Engineer: The target is the sn-1-specific diacylglycerol lipase ABHD11 from an unclassified Rotaria, possibly just one domain of it.

Target sequence: MNKFLKCCSGLISFNGKNRTILFSFQRFQHISSTSAVTLVEDVYNPRKGMADPERCLIISHGLFGTRTNWRSLAKAFSERAKIKVVTVDMRNHGNSPYTTSMTYFDMASDLIRTIEKHSMPKTILMGHSMGGKASMLVALEKM

Starting minibinder: MLRIYLFRKKGGSRFFLAELNDDDSPAFEDEIVEEVAEVLEEEEEDDDDDDEIEVEEFDEENVEELEEVLEED

A model of the two together, with the target as the first chain:
């Protein structure tokens, strides 16, 4: 109920974290999927048995990468954990749309659209470097 | 419930893992975290295993530390 208000007020501190608190507050106010781009993706499911119908893992590459960086890992993890795994090309990479803006908030909004597209009750985000930061912004927004 | 994991080697790449769900139950068990670490070790063949993958966990009580990590680059 008061998560965002409690988070903002509870994070105000003078222990050298002022910029972090302001950044977090702005982050919560800016992230939505309405102006996002639709990311190109690959989807992996276990070859034997059924994937867990409630869980999805979304993997984001780092700077200069593409979804193909994760092909072997995504396939292996899907088979071992029995979950759906999705790998994406972040904006301005691979086959996803190229735009003039690529802030972490932009990329987070793209990931939110991907999460909404798959509509799984339990979503796990994984990301390397750049993609990891975008994924963490999504996680913090959902807090 | 918020749970975020940071996986790293010293001086190496950083990988982040976070769960999102519609209720208070965890999206995954600790076994998933261990499998992620194991798979990441299999994909990094350029070292002789001087250092293992270190895992750091963040929740509502220490999320400020994560925000500082996100600002480093």
């Amino acid at each position: 109920m008061n998560k965002f208000l409690k988070c903002c007020s509870g994070l105000i501190s003078f222990n050298g974290k002022n910029r972090t608190i302001l950044f977090s507050f702005q982050r919560f106010q800016h992230i939505s999927s309405t102006s996002a781009v639709t990311l190109v993706e690959d989807v992996y499911n276990p070859r034997k048995g059924m994937a867990d119908p409630e869980r999805c893992l979304i993997i984001s590459h780092g700077l200069f990468g593409t979804r193909t960086n994760w092909r072997s890992l995504a396939k292996a993890f899907s088979e071992r954990a029995k979950i759906k795994v999705v790998t994406v090309d972040m904006r301005n990479h691979g086959n996803s749309p190229y735009t003039t803006s690529m802030t972490y908030f932009d990329m987070a909004s793209d990931l939110i659209r991907t999460i909404e597209k798959h509509s799984m009750p339990k979503t796990i985000l994984m990301g390397h470097s750049m993609g990891g930061k975008a994924s963490m912004l999504v996680a913090l927004e959902k807090m | 419930m918020l749970r975020i994991y940071l996986f790293r080697k010293k001086g190496g790449s950083r990988f982040f893992l976070a769960e999102l769900n519609d209720d208070d139950s965890p999206a995954f068990e600790d076994e998933i975290v261990e499998e992620v670490a194991e798979v990441l070790e299999e994909e990094e063949e350029d070292d002789d295993d001087d250092d293992e993958i270190e895992v750091e966990e963040f929740d509502e009580e220490n999320v400020e530390e994560l925000e500082e990590v996100l600002e480093e680059d």

Analyst: All structures and binding outcomes here are computed predictions, with nothing measured in an assay.

Engineer: The first round puts L2Y and L20S into the binder. Does it gain or lose affinity?

Analyst: It is predicted to lose affinity. Binder L2 rests on target M143, while L20 makes a backbone hydrogen bond to target T123 and nestles against L125, A139 and K142. The variant cannot be placed reliably. Serine probably leaves that greasy patch uncovered, but tyrosine may also fit poorly. The starting design remains the parent.

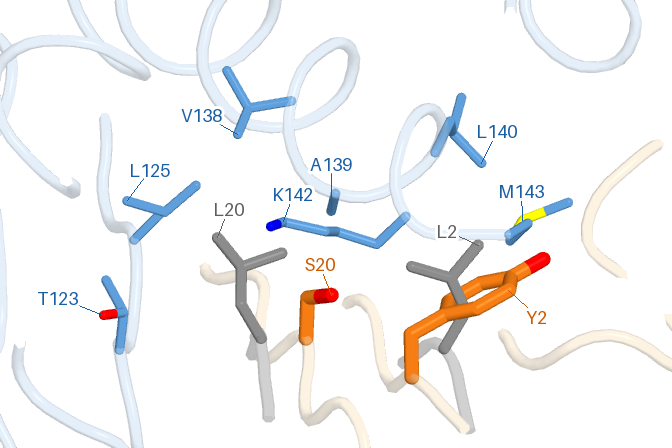
L20S and L2Y near target T123, L125, A139 and M143, with old side chains gray, new ones orange and target residues blue. Only one of the repeated predictions is pictured each time, with dashes for its possible hydrogen bonds; the text goes by what most predictions agree on, which may be fewer bonds.

Engineer: With E35L and V39L, does it bind more or less avidly?

Analyst: More avidly, the model predicts. Both lie on the binder's first helix, already touching target F77. L35 now also reaches target R80 and A81, and L39 adds A76 while keeping L73. Leucine plausibly suits this largely nonpolar surface better than a charged glutamate or short valine, though their separate effects are unknown. This becomes the parent.

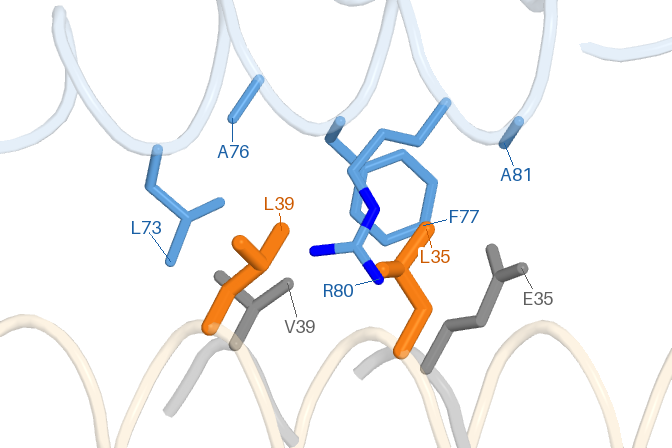
V39L and E35L beside target L73, A76, F77, R80 and A81.

Engineer: What do L17I and E60P do to binding?

Analyst: They weaken predicted binding. L17, on the binder's second strand, covers target I124 and M126, whereas isoleucine keeps only M126. Binder E19 also loses I124. Loop position 60 just grazes target M143 either way. Thinner coverage of I124 may be the cost, though proline could also strain the loop. Neither is kept.

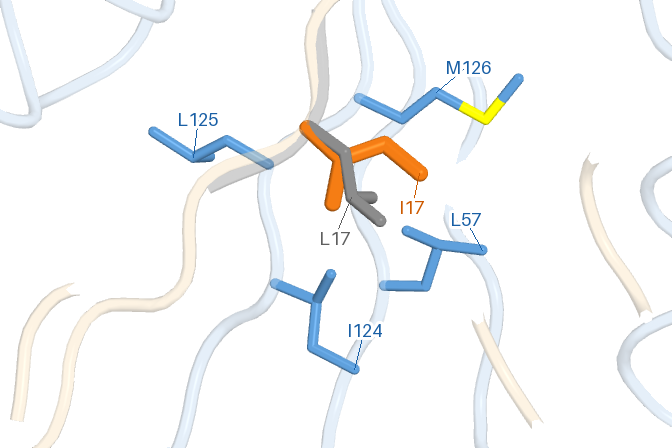
L17I with target I124, L125 and M126.

Engineer: How do L2Y, V36I and L40M alter the interaction?

Analyst: The predicted interaction is greatly diminished, so the parent stands. The binder loses any dependable placement. Previously its L2 met target M143, V36 met F77 and M126, and L40 met M126. Both variants with L2Y lack a reliable pose, which makes the bulky ring suspect, but it never appears alone.

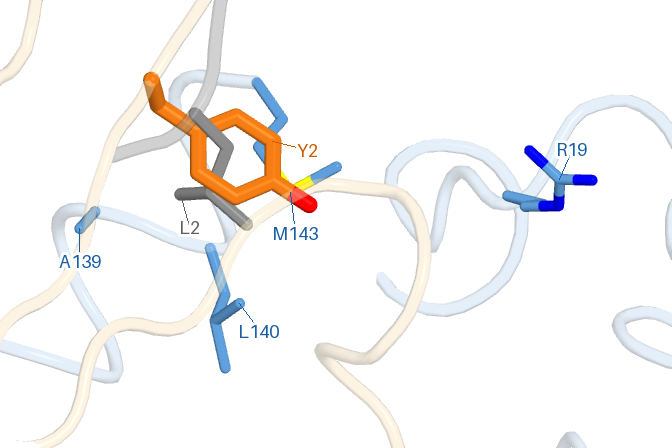
L2Y near target A139, L140 and M143, with the variant laid onto the earlier design's pose.

Engineer: Would you expect L2I and L70I to help engagement?

Analyst: No, they should hinder it, and both are dropped. Binder I2 keeps target M143 and adds K142. On the second helix, I70 still touches target K133 and M136 but loses leucine's backbone hydrogen bond to K133. Binder E19 also leaves target I124. Isoleucine branches close to the backbone, which may alter the fit at either site.

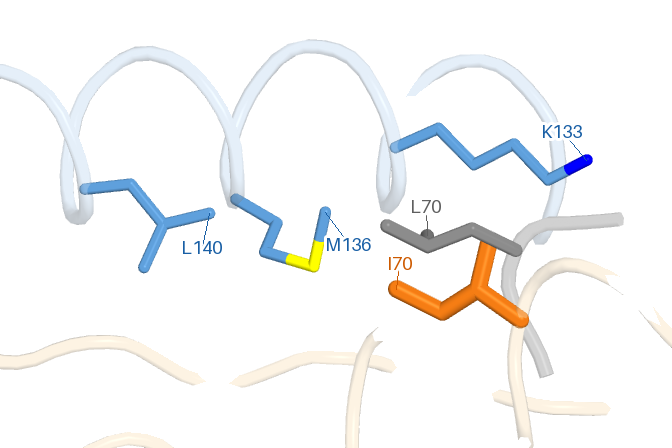
L70I beside target K133, M136 and L140.

Engineer: Is affinity gained or lost with F15P and E43W?

Analyst: A great deal is lost in the prediction. Binder F15 lies against target W70 and H128, and proline retains only H128. Loop residue 43 goes from brushing target W70 and L73 to pressing on them and H128, and hydrogen-bonds to the N69 backbone. Yet binder I4 and A18 lose target M136. Proline lacks a backbone NH and may distort the strand pairing with the target, or tryptophan may crowd it. The parent stays.

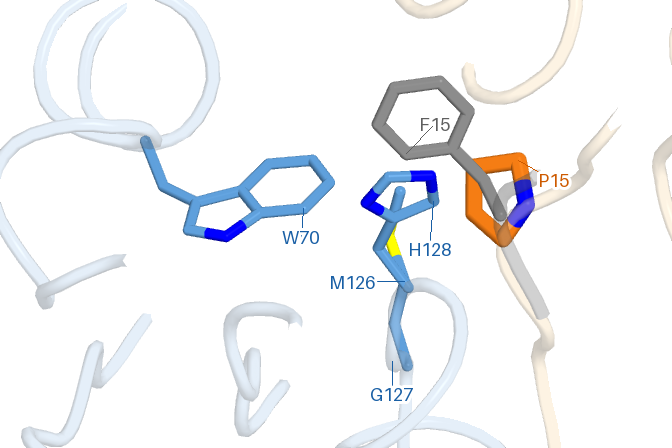
F15P with target W70, G127 and H128.

Engineer: Do S13D and D59T make binding more or less avid?

Analyst: More avid, as modelled. In this parent, binder S13 only skims target H128, whereas aspartate sits against it and forms a hydrogen bond. Position 59 stays clear of the target, and binder E67 gains a salt bridge to target R27. A carboxylate is a good partner for histidine, so S13D is the likelier contributor. Both carry forward.

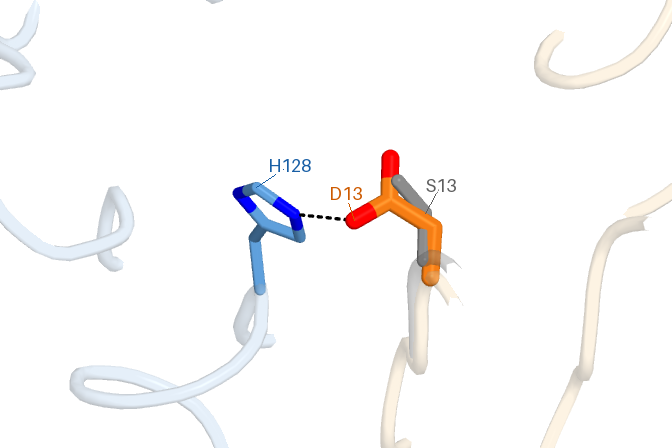
S13D beside target H128.

Engineer: What do A18W and L20E do?

Analyst: They sharply weaken predicted binding and are discarded. The binder's backbone bonds to target L125 and T123 survive. However, W18 trades alanine's contact with target M136 for L125, V138, A139 and K142, while E20 gives up L125 and A139 for K142. Binder D13 also loses its bond to target H128. I infer that a large ring and a charge suit this snug, nonpolar patch poorly.

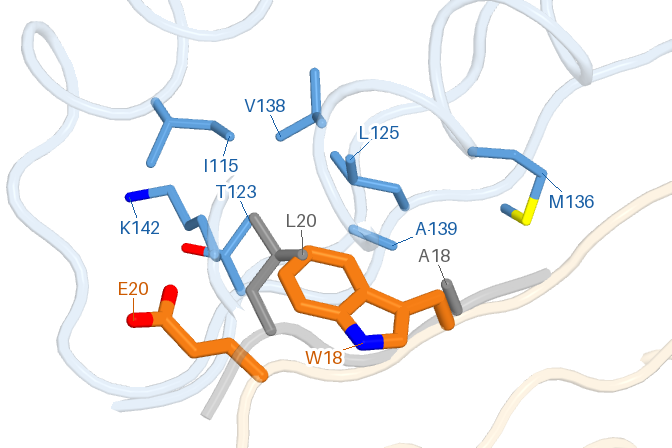
A18W and L20E among target T123, L125, M136, V138, A139 and K142.

Engineer: How is the interaction altered by D24E and F28Y?

Analyst: It is essentially unaltered in the prediction, so the parent holds. Loop position 24 has no lasting target contact with either acid. Tyrosine at 28, on the first helix, loses phenylalanine's contact with target I124, suggesting that this contact is dispensable.

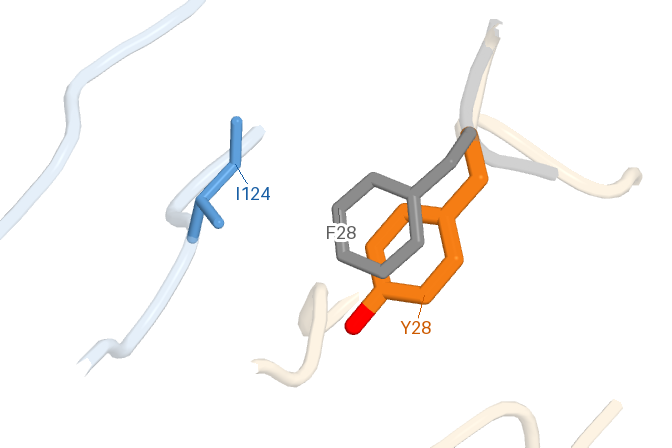
F28Y near target I124.

Engineer: Should E19N, E34D and E71K help?

Analyst: Yes, they should, and this becomes the parent. Binder N19 touches target I124 just as glutamate does, and positions 34 and 71 stay off the target. Elsewhere, binder D24 gains a salt bridge to target R55, F28 moves from I124 to R55, and I4 reaches L140, while L17 loses M126 and E67 loses R27. Reducing the binder's strong negative charge may help it settle, but the mutated residues' own contacts don't explain the gain.

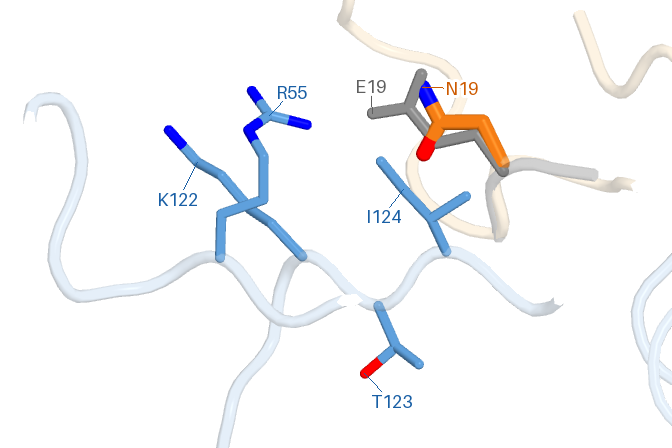
E19N with target R55, K122 and I124.

Engineer: Do N21S and F28Y gain or lose affinity?

Analyst: Neither, according to the prediction. Binder loop residue 21 touches target K122 as asparagine or serine. Y28 keeps phenylalanine's contact with target R55 and adds a hydrogen bond, which may be worth little if water competes for it. The parent is unchanged.

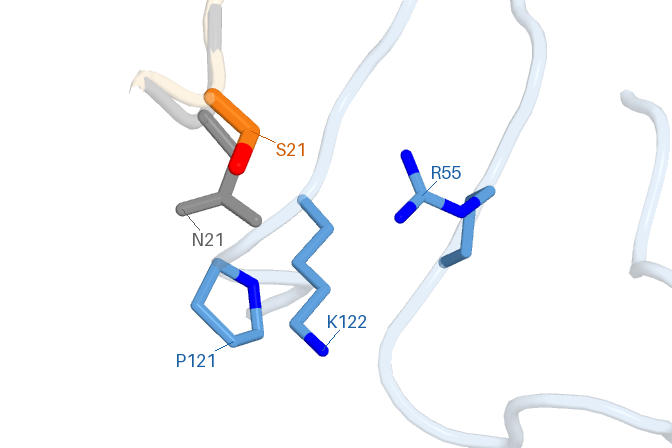
N21S near target R55, P121 and K122.

Engineer: And N21S and F28Y together with D73S: more or less avid?

Analyst: About as avid as the parent, by prediction, so they aren't adopted. Binder S21 and Y28 behave as before, and E60 picks up target M143. The binder's terminal residue, 73, hardly meets target K133 as aspartate or serine, so its charge seems unimportant.

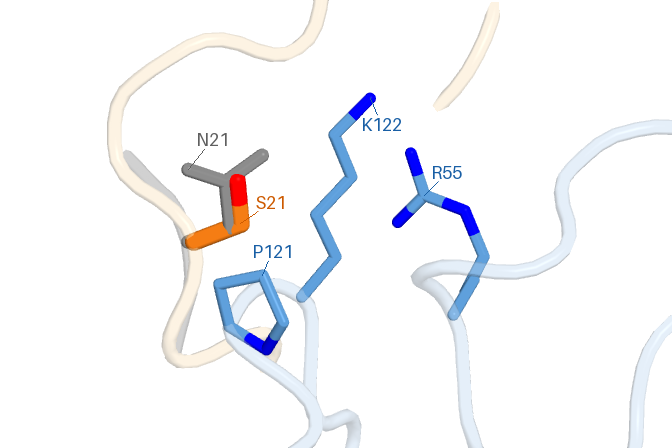
N21S beside target P121 and K122, with R55 also drawn.

Engineer: What happens to binding with R14E, E38P and L40M?

Analyst: Predicted binding weakens greatly, and the binder sits differently. E14 keeps the backbone bond to target S129 and removes arginine's like-charge encounter with K133. But P38 forfeits glutamate's salt bridge to target R80, M40 loses leucine's hold on W70, L73 and M126, and binder L39 leaves A76 and F77. Proline probably disrupts the helix, although L40M now appears in two heavy losses. None is kept.

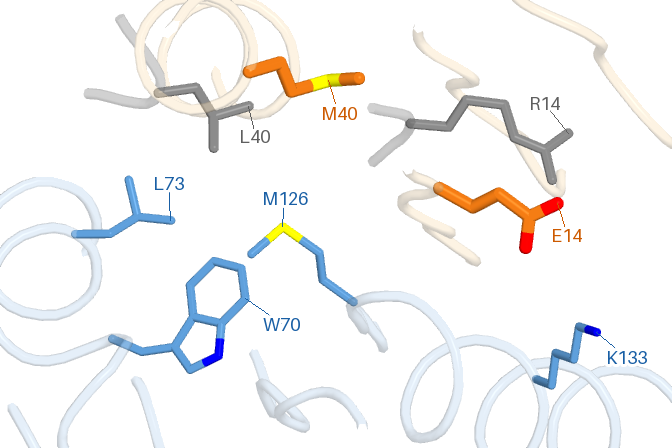
R14E and L40M with target W70, L73, M126 and K133.

Engineer: How do R14Q and F28L affect the interaction?

Analyst: They leave it about the same in the model, and the parent stays. Binder Q14 preserves the backbone bond to target S129 without placing a positive charge near K133, while L28 largely withdraws from target R55. Either that repulsion and the ring both matter little, or the changes cancel.

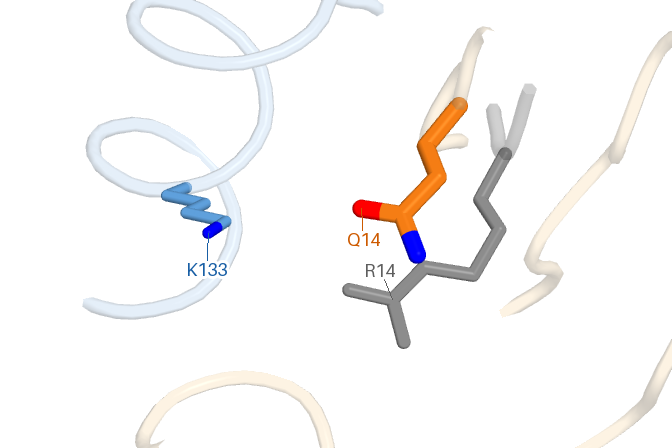
R14Q near target K133.

Engineer: Would you expect A18I and D73W to help?

Analyst: No, they should hinder engagement severely, so neither stays. Binder I18 keeps its backbone bond to target L125 and adds S135 and A139 to M136. W73 goes beyond aspartate's faint contact, lying against target S129 and K133 with a backbone hydrogen bond to the latter. However, the binder repositions, and its I4 loses target M136 and L140. As with A18W, extra bulk at 18 may pry the surfaces apart, though W73 could share the blame.

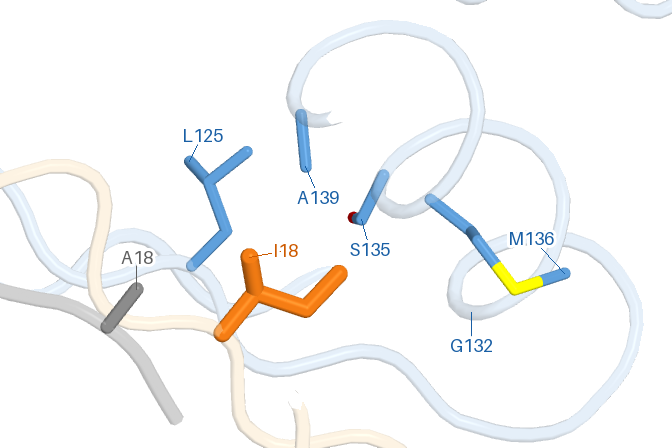
A18I among target L125, S135, M136 and A139.

Engineer: Is there a gain or loss in affinity with L70I, K71E and D73N?

Analyst: Neither is predicted, and the parent remains. Binder I70 keeps both leucine's contact and its backbone bond with target K133. Position 71 stays off the target, 73 still only brushes K133, and binder L66 loses target L140. Isoleucine seems tolerable here, so the earlier loss may reflect L2I or the different parent.

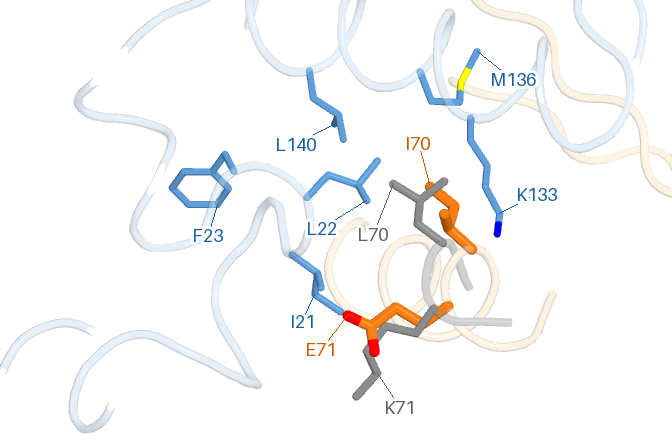
L70I and K71E near target K133, M136 and L140.

Engineer: Which design is best overall?

Analyst: The one from round ten, carrying S13D, E19N, E34D, E35L, V39L, D59T and E71K. It is predicted to bind far better than the start, with a confidently modelled interface.

Final sequence: MLRIYLFRKKGGDRFFLANLNDDDSPAFEDEIVDLVAELLEEEEEDDDDDDEIEVEEFTEENVEELEEVLKED

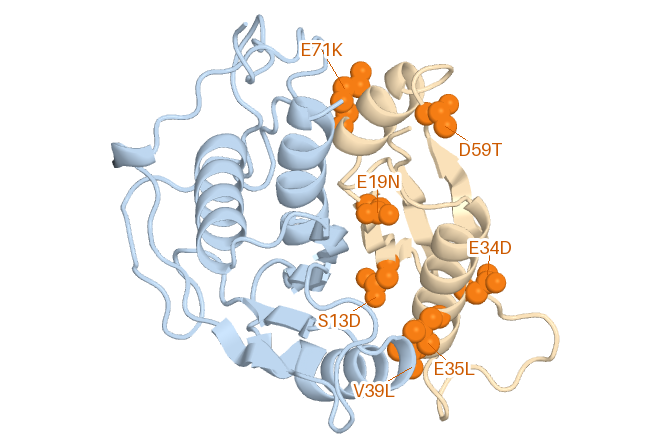
The final complex, with the target pale blue, the binder pale orange and side chains that differ from the start as orange spheres.

Engineer: What does this target want from a binder?

Analyst: The predictions favor a strand whose backbone pairs with target S129, G127, L125 and T123 through binder positions 14, 16, 18 and 20. Along it, they favor aspartate at 13 for target H128, aromatics at 15 for W70 and 16 for M136, leucines at 17 and 20, and a small alanine at 18.

On the first helix, they favor leucines at 35, 39 and 40 and valine at 36, covering target W70, L73, F77 and M126. Binder E38 and D24 supply acids for target R80 and R55, while aliphatic L2, I4 and L66 cover the target helix around M136 and L140, and nearby M143. Binder positions 21, 28 and 73 tolerate modest changes.

They disfavor proline in the pairing strand or first helix, bulk at 18, polar residues at 20, tyrosine at 2 and methionine at 40. Each warning is an inference, since these mutations always come with others.